The target is carboxylesterase NlhH from Rhodobacterales, a member of a family of ester-cleaving enzymes. The site is made mostly of surface loops, with a hydrophobic patch bordered by polar and acidic side chains.

Target sequence: MLYRGFSQDELEQEYSPRSMIGGDLTPYLDSYAALSAQHRAQMEVIGNVSYGDGTAQVLDFFPAKGAGAPLHVFIHGGYWQALSQNESAMMAPALVEAEQSFATLNYTLAPEARIGDMIEECRDALLWMAANAPDLGFDPSRITLSGHSAGAQLAAMVMATSADELARAGLRVRDVILISGVYDLEPISLTTVNDPLQLTPVEIHDLSPILHLPAPGPRYHVTVAERDTPEFIRQSRDYAELLRKAGHSVSFDLKKGMQHFDIIMHPGTFLPASQ

Starting binder, a 75-residue helical minibinder: MKLTKDETEALLDAIAAFKRQGAEVRKEVKSKEEADEVFKAAGYQFNPFTPEMDSLQQKLIKLYLKLRREEAARQ

Here is the predicted structure of the unmutated complex.
Amino acid sequence: MLYRGFSQDELEQEYSPRSMIGGDLTPYLDSYAALSAQHRAQMEVIGNVSYGDGTAQVLDFFPAKGAGAPLHVFIHGGYWQALSQNESAMMAPALVEAEQSFATLNYTLAPEARIGDMIEECRDALLWMAANAPDLGFDPSRITLSGHSAGAQLAAMVMATSADELARAGLRVRDVILISGVYDLEPISLTTVNDPLQLTPVEIHDLSPILHLPAPGPRYHVTVAERDTPEFIRQSRDYAELLRKAGHSVSFDLKKGMQHFDIIMHPGTFLPASQ
Amino acid sequence: MKLTKDETEALLDAIAAFKRQGAEVRKEVKSKEEADEVFKAAGYQFNPFTPEMDSLQQKLIKLYLKLRREEAARQ
């Protein structure tokens, strides 16, 4: 028995979201790519904007029509080893129609980078956007940061490690939306997901959001799909409760009829309802 | 001679496409200097991830969004 009394096979299943959809995630990844390419073809977008010195340190920016719009910044998942901003523009029409600018970030994947490096890259993307806010035309006092799956871990860690630096750069993150995320890296380190990651005990400690809560400030929206694995649901529920106990404004939402991969194809299921 | 909004957008689209086309080499490099050698070894004529391309991209972004705002204000 390994983590929480799981066998190796049980732990692999619990930290493999495809186990809840019959094992084949290809149709969903194809849909991510197809929808994102369609949105880039049909909408104003500035693609592959370099925010740093690394070749993966790029973002796509979808400007709102109006000046001074809020900005929504999204961080993709893929267990730190897959996907890019190219498969991550599903939200763009809904956000631009709601008069928000939208940025979808890329970052250097494992094994080329460590998860700590990815957190710094996402921080650097936000700092780049702060320095360019007048030219990009968004309101830096109205930022939403979101992340899906591994990207939720990155978003949580950016807030835990960098909130003061972002504020000094003139960004006010009002909302953090965490979608089907992971917040304790220990069980992941015990599965084959860890093969390209090679997580160390220090990294598990330093990069698990459950051990490094941010200061209160933003509204936290912790969302998970009904057909996520029980461990993904527990991780989200436990993290939301830790945030609540630490004095954060936080909601926890279990989305009926959704699973790990389709939840980000329906932005109305996780965007704040207060519009 | 000044660039129009549409010319600026076309240049940004070209840069974005060029960077996207080189995406297979991106995941093996950590710096712009390292990238030049990897792109050359892969047979590309030049590297789209250079300081000069990044500087050009940022200038075009600034110009495009300025022209876009000016056009919207006239309508």

The binder's first and third helices lie along the target loop from Glu44 to Ser50, and the third also reaches target Pro63, Trp128 and Leu136. The middle of the binder sits near target Asp53, Thr55 and Glu112. All structures and outcomes here come from computation, not measurement. Each variant is compared with the incumbent, the best design so far.

The model says that changing binder Lys32 to Glu weakens the interface. From the second helix, the lysine rests against target Asp53 and hydrogen-bonds to its backbone. The variant cannot be placed reliably, but glutamate cannot donate that bond and would plausibly be repelled by the aspartate.

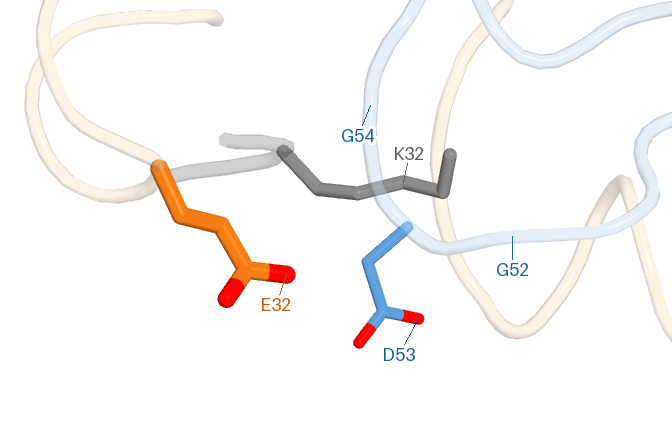
Lys32 to Glu, overlaid on the incumbent's pose, with the old side chain in gray, the new one in orange and target Gly52, Asp53 and Gly54 in blue. Throughout, dashed lines are the polar contacts of just the one model drawn; the text goes by what most predictions agree on, which may be fewer bonds.

Leu12 to Ala in the binder is expected to lower affinity sharply. This first-helix leucine leans on target Ile46, and without it the prediction settles on no dependable pose. Alanine is probably too short to cover that hydrophobic side chain.

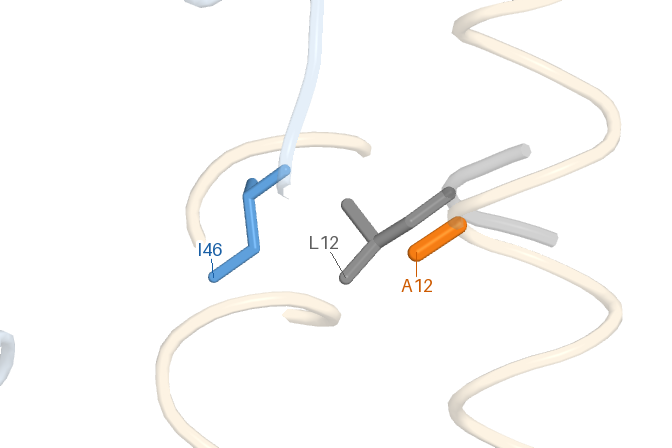
Leu12 to Ala beside target Ile46.

If Leu12 to Ala is combined with Lys30 to Arg and Arg68 to Pro, predicted affinity falls steeply. In the incumbent, binder Lys30 hydrogen-bonds to the backbone of target Glu112, while binder Arg68 forms a salt bridge with target Glu44 and contacts Pro63 and the Ala64 backbone. Proline would give up the charge and could distort the third helix. However, the variant's pose is uncertain, and Leu12 to Ala alone could account for a large loss.

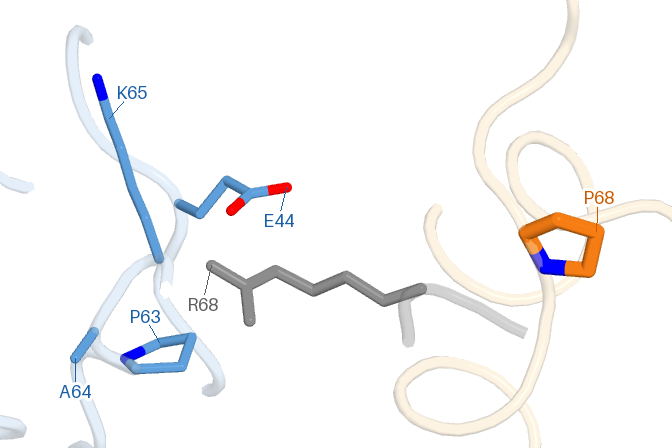
Arg68 to Pro, overlaid on the incumbent's pose, near target Glu44, Pro63 and Ala64.

The Leu65 to Phe variant is predicted to bind far more strongly than the incumbent, and takes its place. The third-helix leucine touches target Ile46, Pro63 and Leu136. Phenylalanine keeps those partners and adds Phe61 and Asp135, which suggests that its broad ring fills a hydrophobic hollow that leucine only partly occupies.

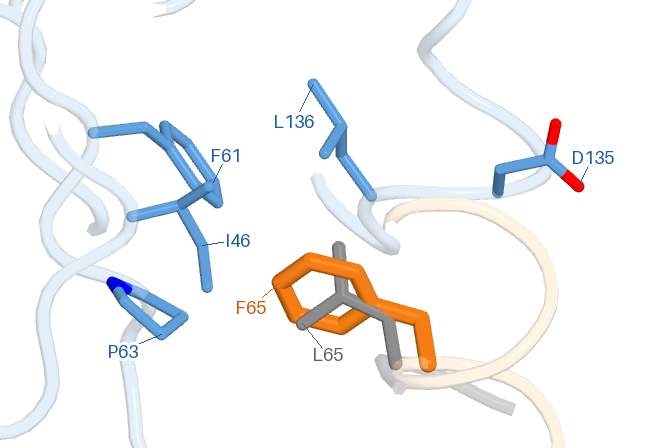
Leu65 to Phe among target Ile46, Phe61, Pro63, Asp135 and Leu136.

With Glu9 to Lys, Arg20 to Gln and Glu28 to Phe together, the modelled interaction is favoured, and all three carry forward. Binder Glu9 has no steady partner, whereas lysine lies against target Ile46 and hydrogen-bonds to the Val45 backbone. Binder Gln20 keeps the bond to target Asn86, adds one to Asn48 and removes a positive charge near target Arg40. Binder position 28 only grazes target Glu112 either way. The first two mutations look the likelier contributors, but none is tested alone.

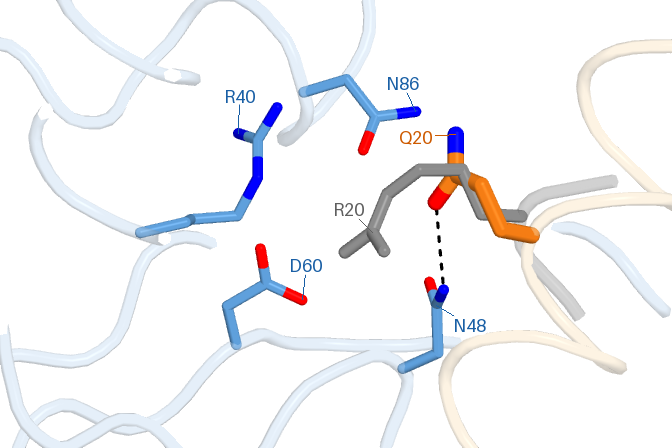
Arg20 to Gln near target Arg40, Asn48 and Asn86.

According to the model, binder Gln58 to Tyr leaves the interface about as strong, so glutamine stays. Tyrosine still lies against target Trp128, but swaps hydrogen bonds to Trp128 and Asn132 for packing and a backbone bond at target Ser50. Binder Gln20 also loses its bond to target Asn86. The gains and losses appear to cancel.

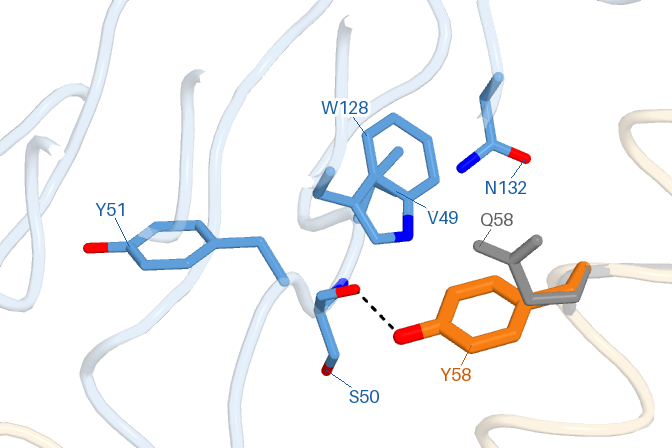
Gln58 to Tyr with target Ser50, Trp128 and Asn132.

Phe49 to Thr, in a binder loop, is expected to leave affinity essentially intact and is not kept. Both side chains rest on target Thr55, so the ring seems dispensable. Elsewhere, binder Arg26 gains a salt bridge to target Glu112, while binder Val29 and Lys30 lose their links to target Thr55 and Asp117.

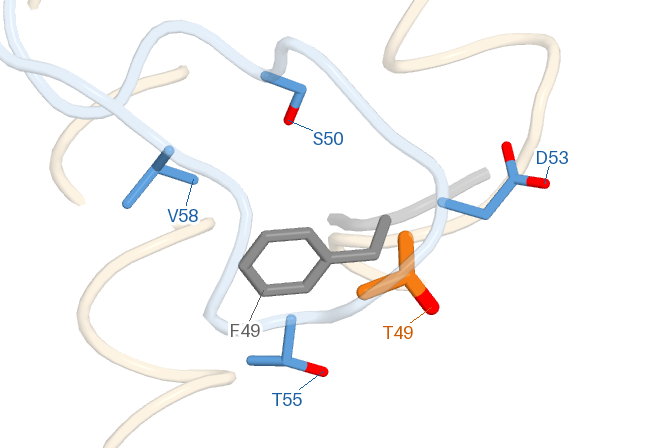
Phe49 to Thr near target Asp53, Thr55 and Val58.

When Leu12 to Arg, Asp13 to Glu and Gln58 to Asn come together, computed affinity drops a long way. Binder Arg12 contacts target Glu44 instead of Ile46, position 13 loses a faint touch on target Val45, and the shorter Asn58 scarcely reaches target Trp128. Binder Lys9 and Ala16 also lose contacts along the target loop. Uncovering Ile46 would fit the earlier alanine result, though the mutations cannot be separated here.

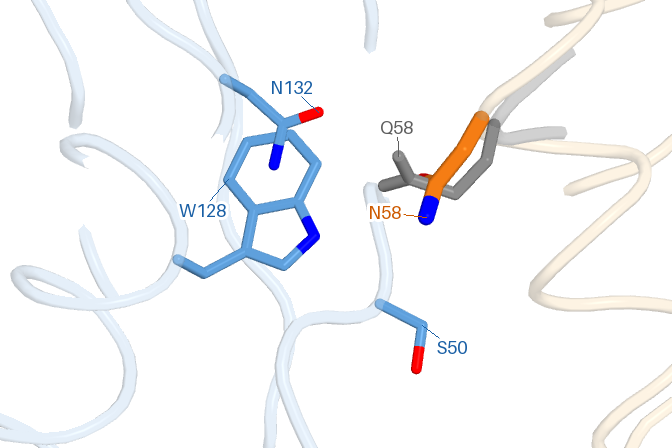
Gln58 to Asn with target Ser50, Trp128 and Asn132.

The Phe65 to Ile variant is predicted to bind more weakly than the incumbent. Isoleucine keeps target Asp135 and Leu136 but no longer reaches Ile46, Phe61 or Pro63, and some contacts elsewhere disappear too. As with leucine, a hydrophobic side chain apparently does less here without the ring's size and shape.

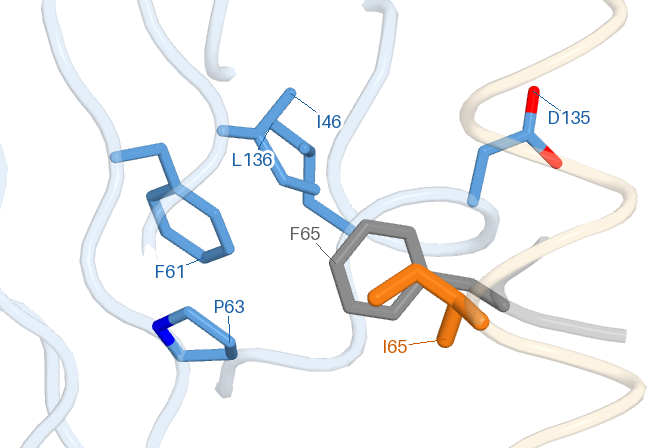
Phe65 to Ile among target Ile46, Phe61, Pro63, Asp135 and Leu136.

Under Ser31 to Lys, the modelled interaction is largely unaffected, and serine stays. This binder loop position only brushes target Asp53 with either residue. A positive charge near an acid can help, but no salt bridge appears here.

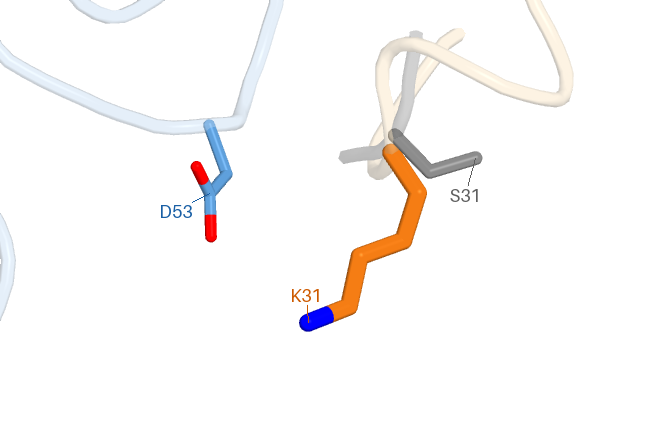
Ser31 to Lys beside target Asp53.

The model finds the interface about as strong with binder Gln20 to Asn, which is not adopted. The shorter amide keeps the hydrogen bond to target Asn86 and drops the one to Asn48, suggesting that the latter contributes little.

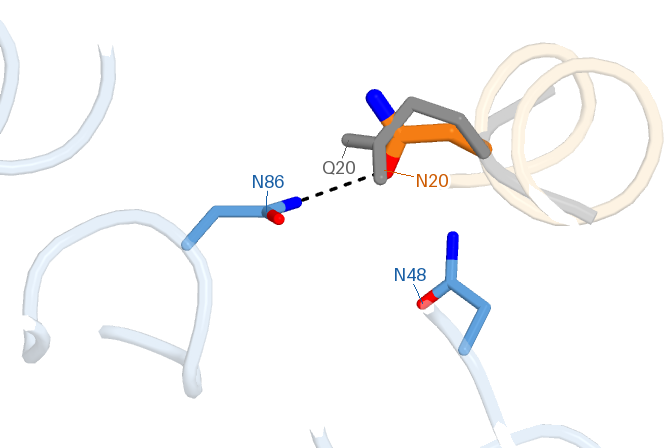
Gln20 to Asn with target Asn48 and Asn86.

Gln57 to Met in the binder is expected to make little difference to affinity, and the incumbent stands. Glutamine hydrogen-bonds to the backbone of target Asn48 and Ser50 and touches Val49. Methionine gives up those bonds but lies along Asn48 and Val49, and binder Lys19 picks up a bond to the Asn48 backbone, which may compensate.

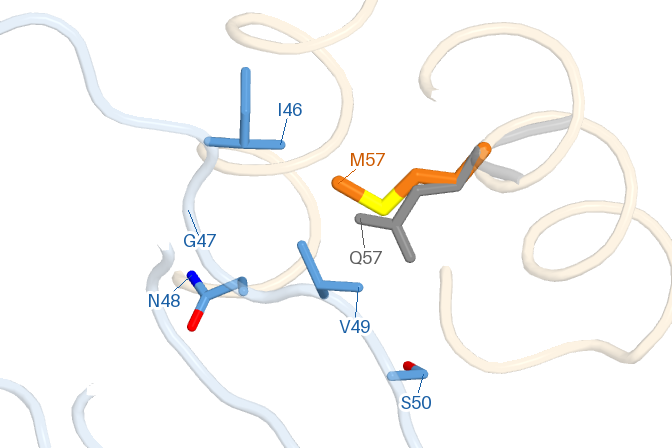
Gln57 to Met along target Asn48, Val49 and Ser50.

With Gln57 to Trp, predicted affinity decreases. Tryptophan also forfeits the backbone bonds, and sits against target Val49, Ser50 and Trp128. Unlike methionine, it costs binder Asp54 its hydrogen bond to target Ser50 and binder Gln58 its hydrogen bond to target Trp128. The bulky ring probably crowds its neighbours.

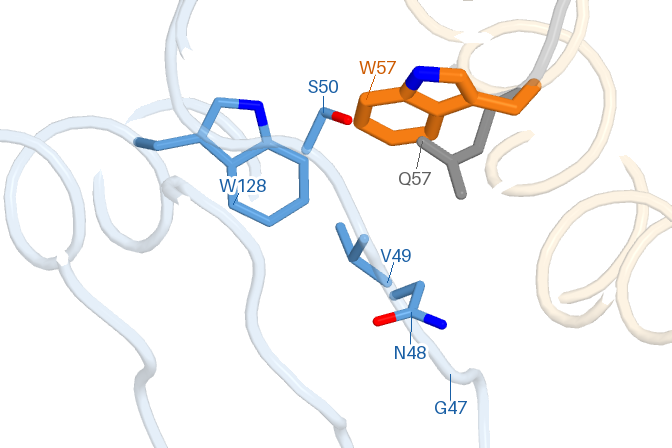
Gln57 to Trp near target Val49, Ser50 and Trp128.

The Ala35 to Leu variant is predicted to bind more strongly and becomes the incumbent. This second-helix position hardly touches target Thr55 before or after, so its own contacts do not explain the gain. Binder Arg26 gains a salt bridge to target Glu112 as binder Val29 and Lys30 lose contacts, but the same exchange brings no benefit with Phe49 to Thr.

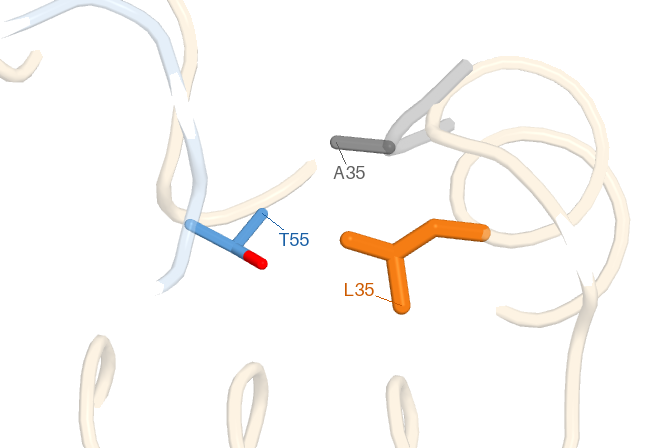
Ala35 to Leu beside target Thr55.

Under Lys32 to Asp, Asp54 to Ser and Ile61 to Leu, the computed interaction is about the same, and none is kept. Binder position 32 loses its bond to the backbone of target Asp53. Binder position 54 loses its bond to target Ser50 but also sheds a negative charge near Asp53. Binder Leu61 holds on to target Ile46 and trades Val49 for Trp128 and Leu136. Since an acid at position 32 is costly in the first variant, opposing effects may be hidden here.

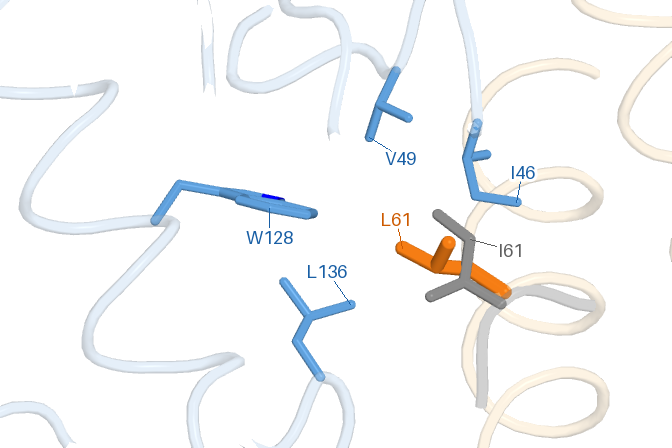
Ile61 to Leu among target Ile46, Val49, Trp128 and Leu136.

The model says that binder Arg26 to Glu weakens the interface. Glutamate still touches target Thr55 and even hydrogen-bonds to it, but the salt bridge to target Glu112 is gone. Replacing that acid's positive partner with another acid is the likely cost.

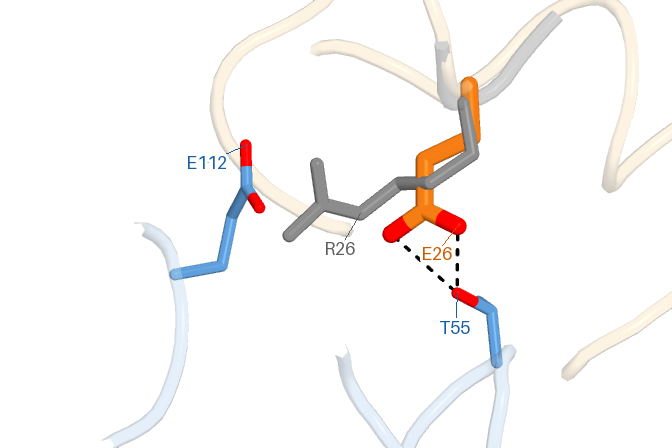
Arg26 to Glu with target Thr55 and Glu112.

The best design overall carries Glu9 to Lys, Arg20 to Gln, Glu28 to Phe, Ala35 to Leu and Leu65 to Phe. Its interface is confidently predicted and ranks far above that of the starting binder.

Final sequence: MKLTKDETKALLDAIAAFKQQGAEVRKFVKSKEELDEVFKAAGYQFNPFTPEMDSLQQKLIKLYFKLRREEAARQ

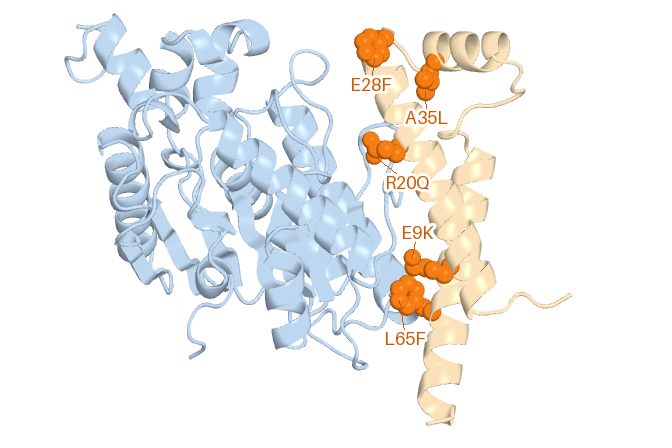
The final complex, with the target in pale blue, the binder in pale orange and the side chains that differ from the start as orange spheres.

Above all, the predictions favour covering the target's hydrophobic patch around Ile46, Phe61, Pro63 and Leu136, with leucine at binder position 12 and phenylalanine at 65. Binder Ile61 and Tyr64 also pack there, and Arg68 pairs with target Glu44 at the edge, though none of these is tested alone. Near the target's acidic Asp53 and Glu112, the predictions prefer positive side chains at binder positions 32 and 26. They also favour leucine at 35, for unclear reasons, and binder Lys9, Gln20 and Phe28 as a group.

There is some latitude in the binder: either amide at 20, glutamine or methionine at 57, glutamine or tyrosine at 58, and the alternatives tried at loop positions 31 and 49. The changes to avoid are a shortened side chain at 12, a smaller aliphatic one at 65, a bulky ring at 57, and a lone switch to an acid at 26 or 32.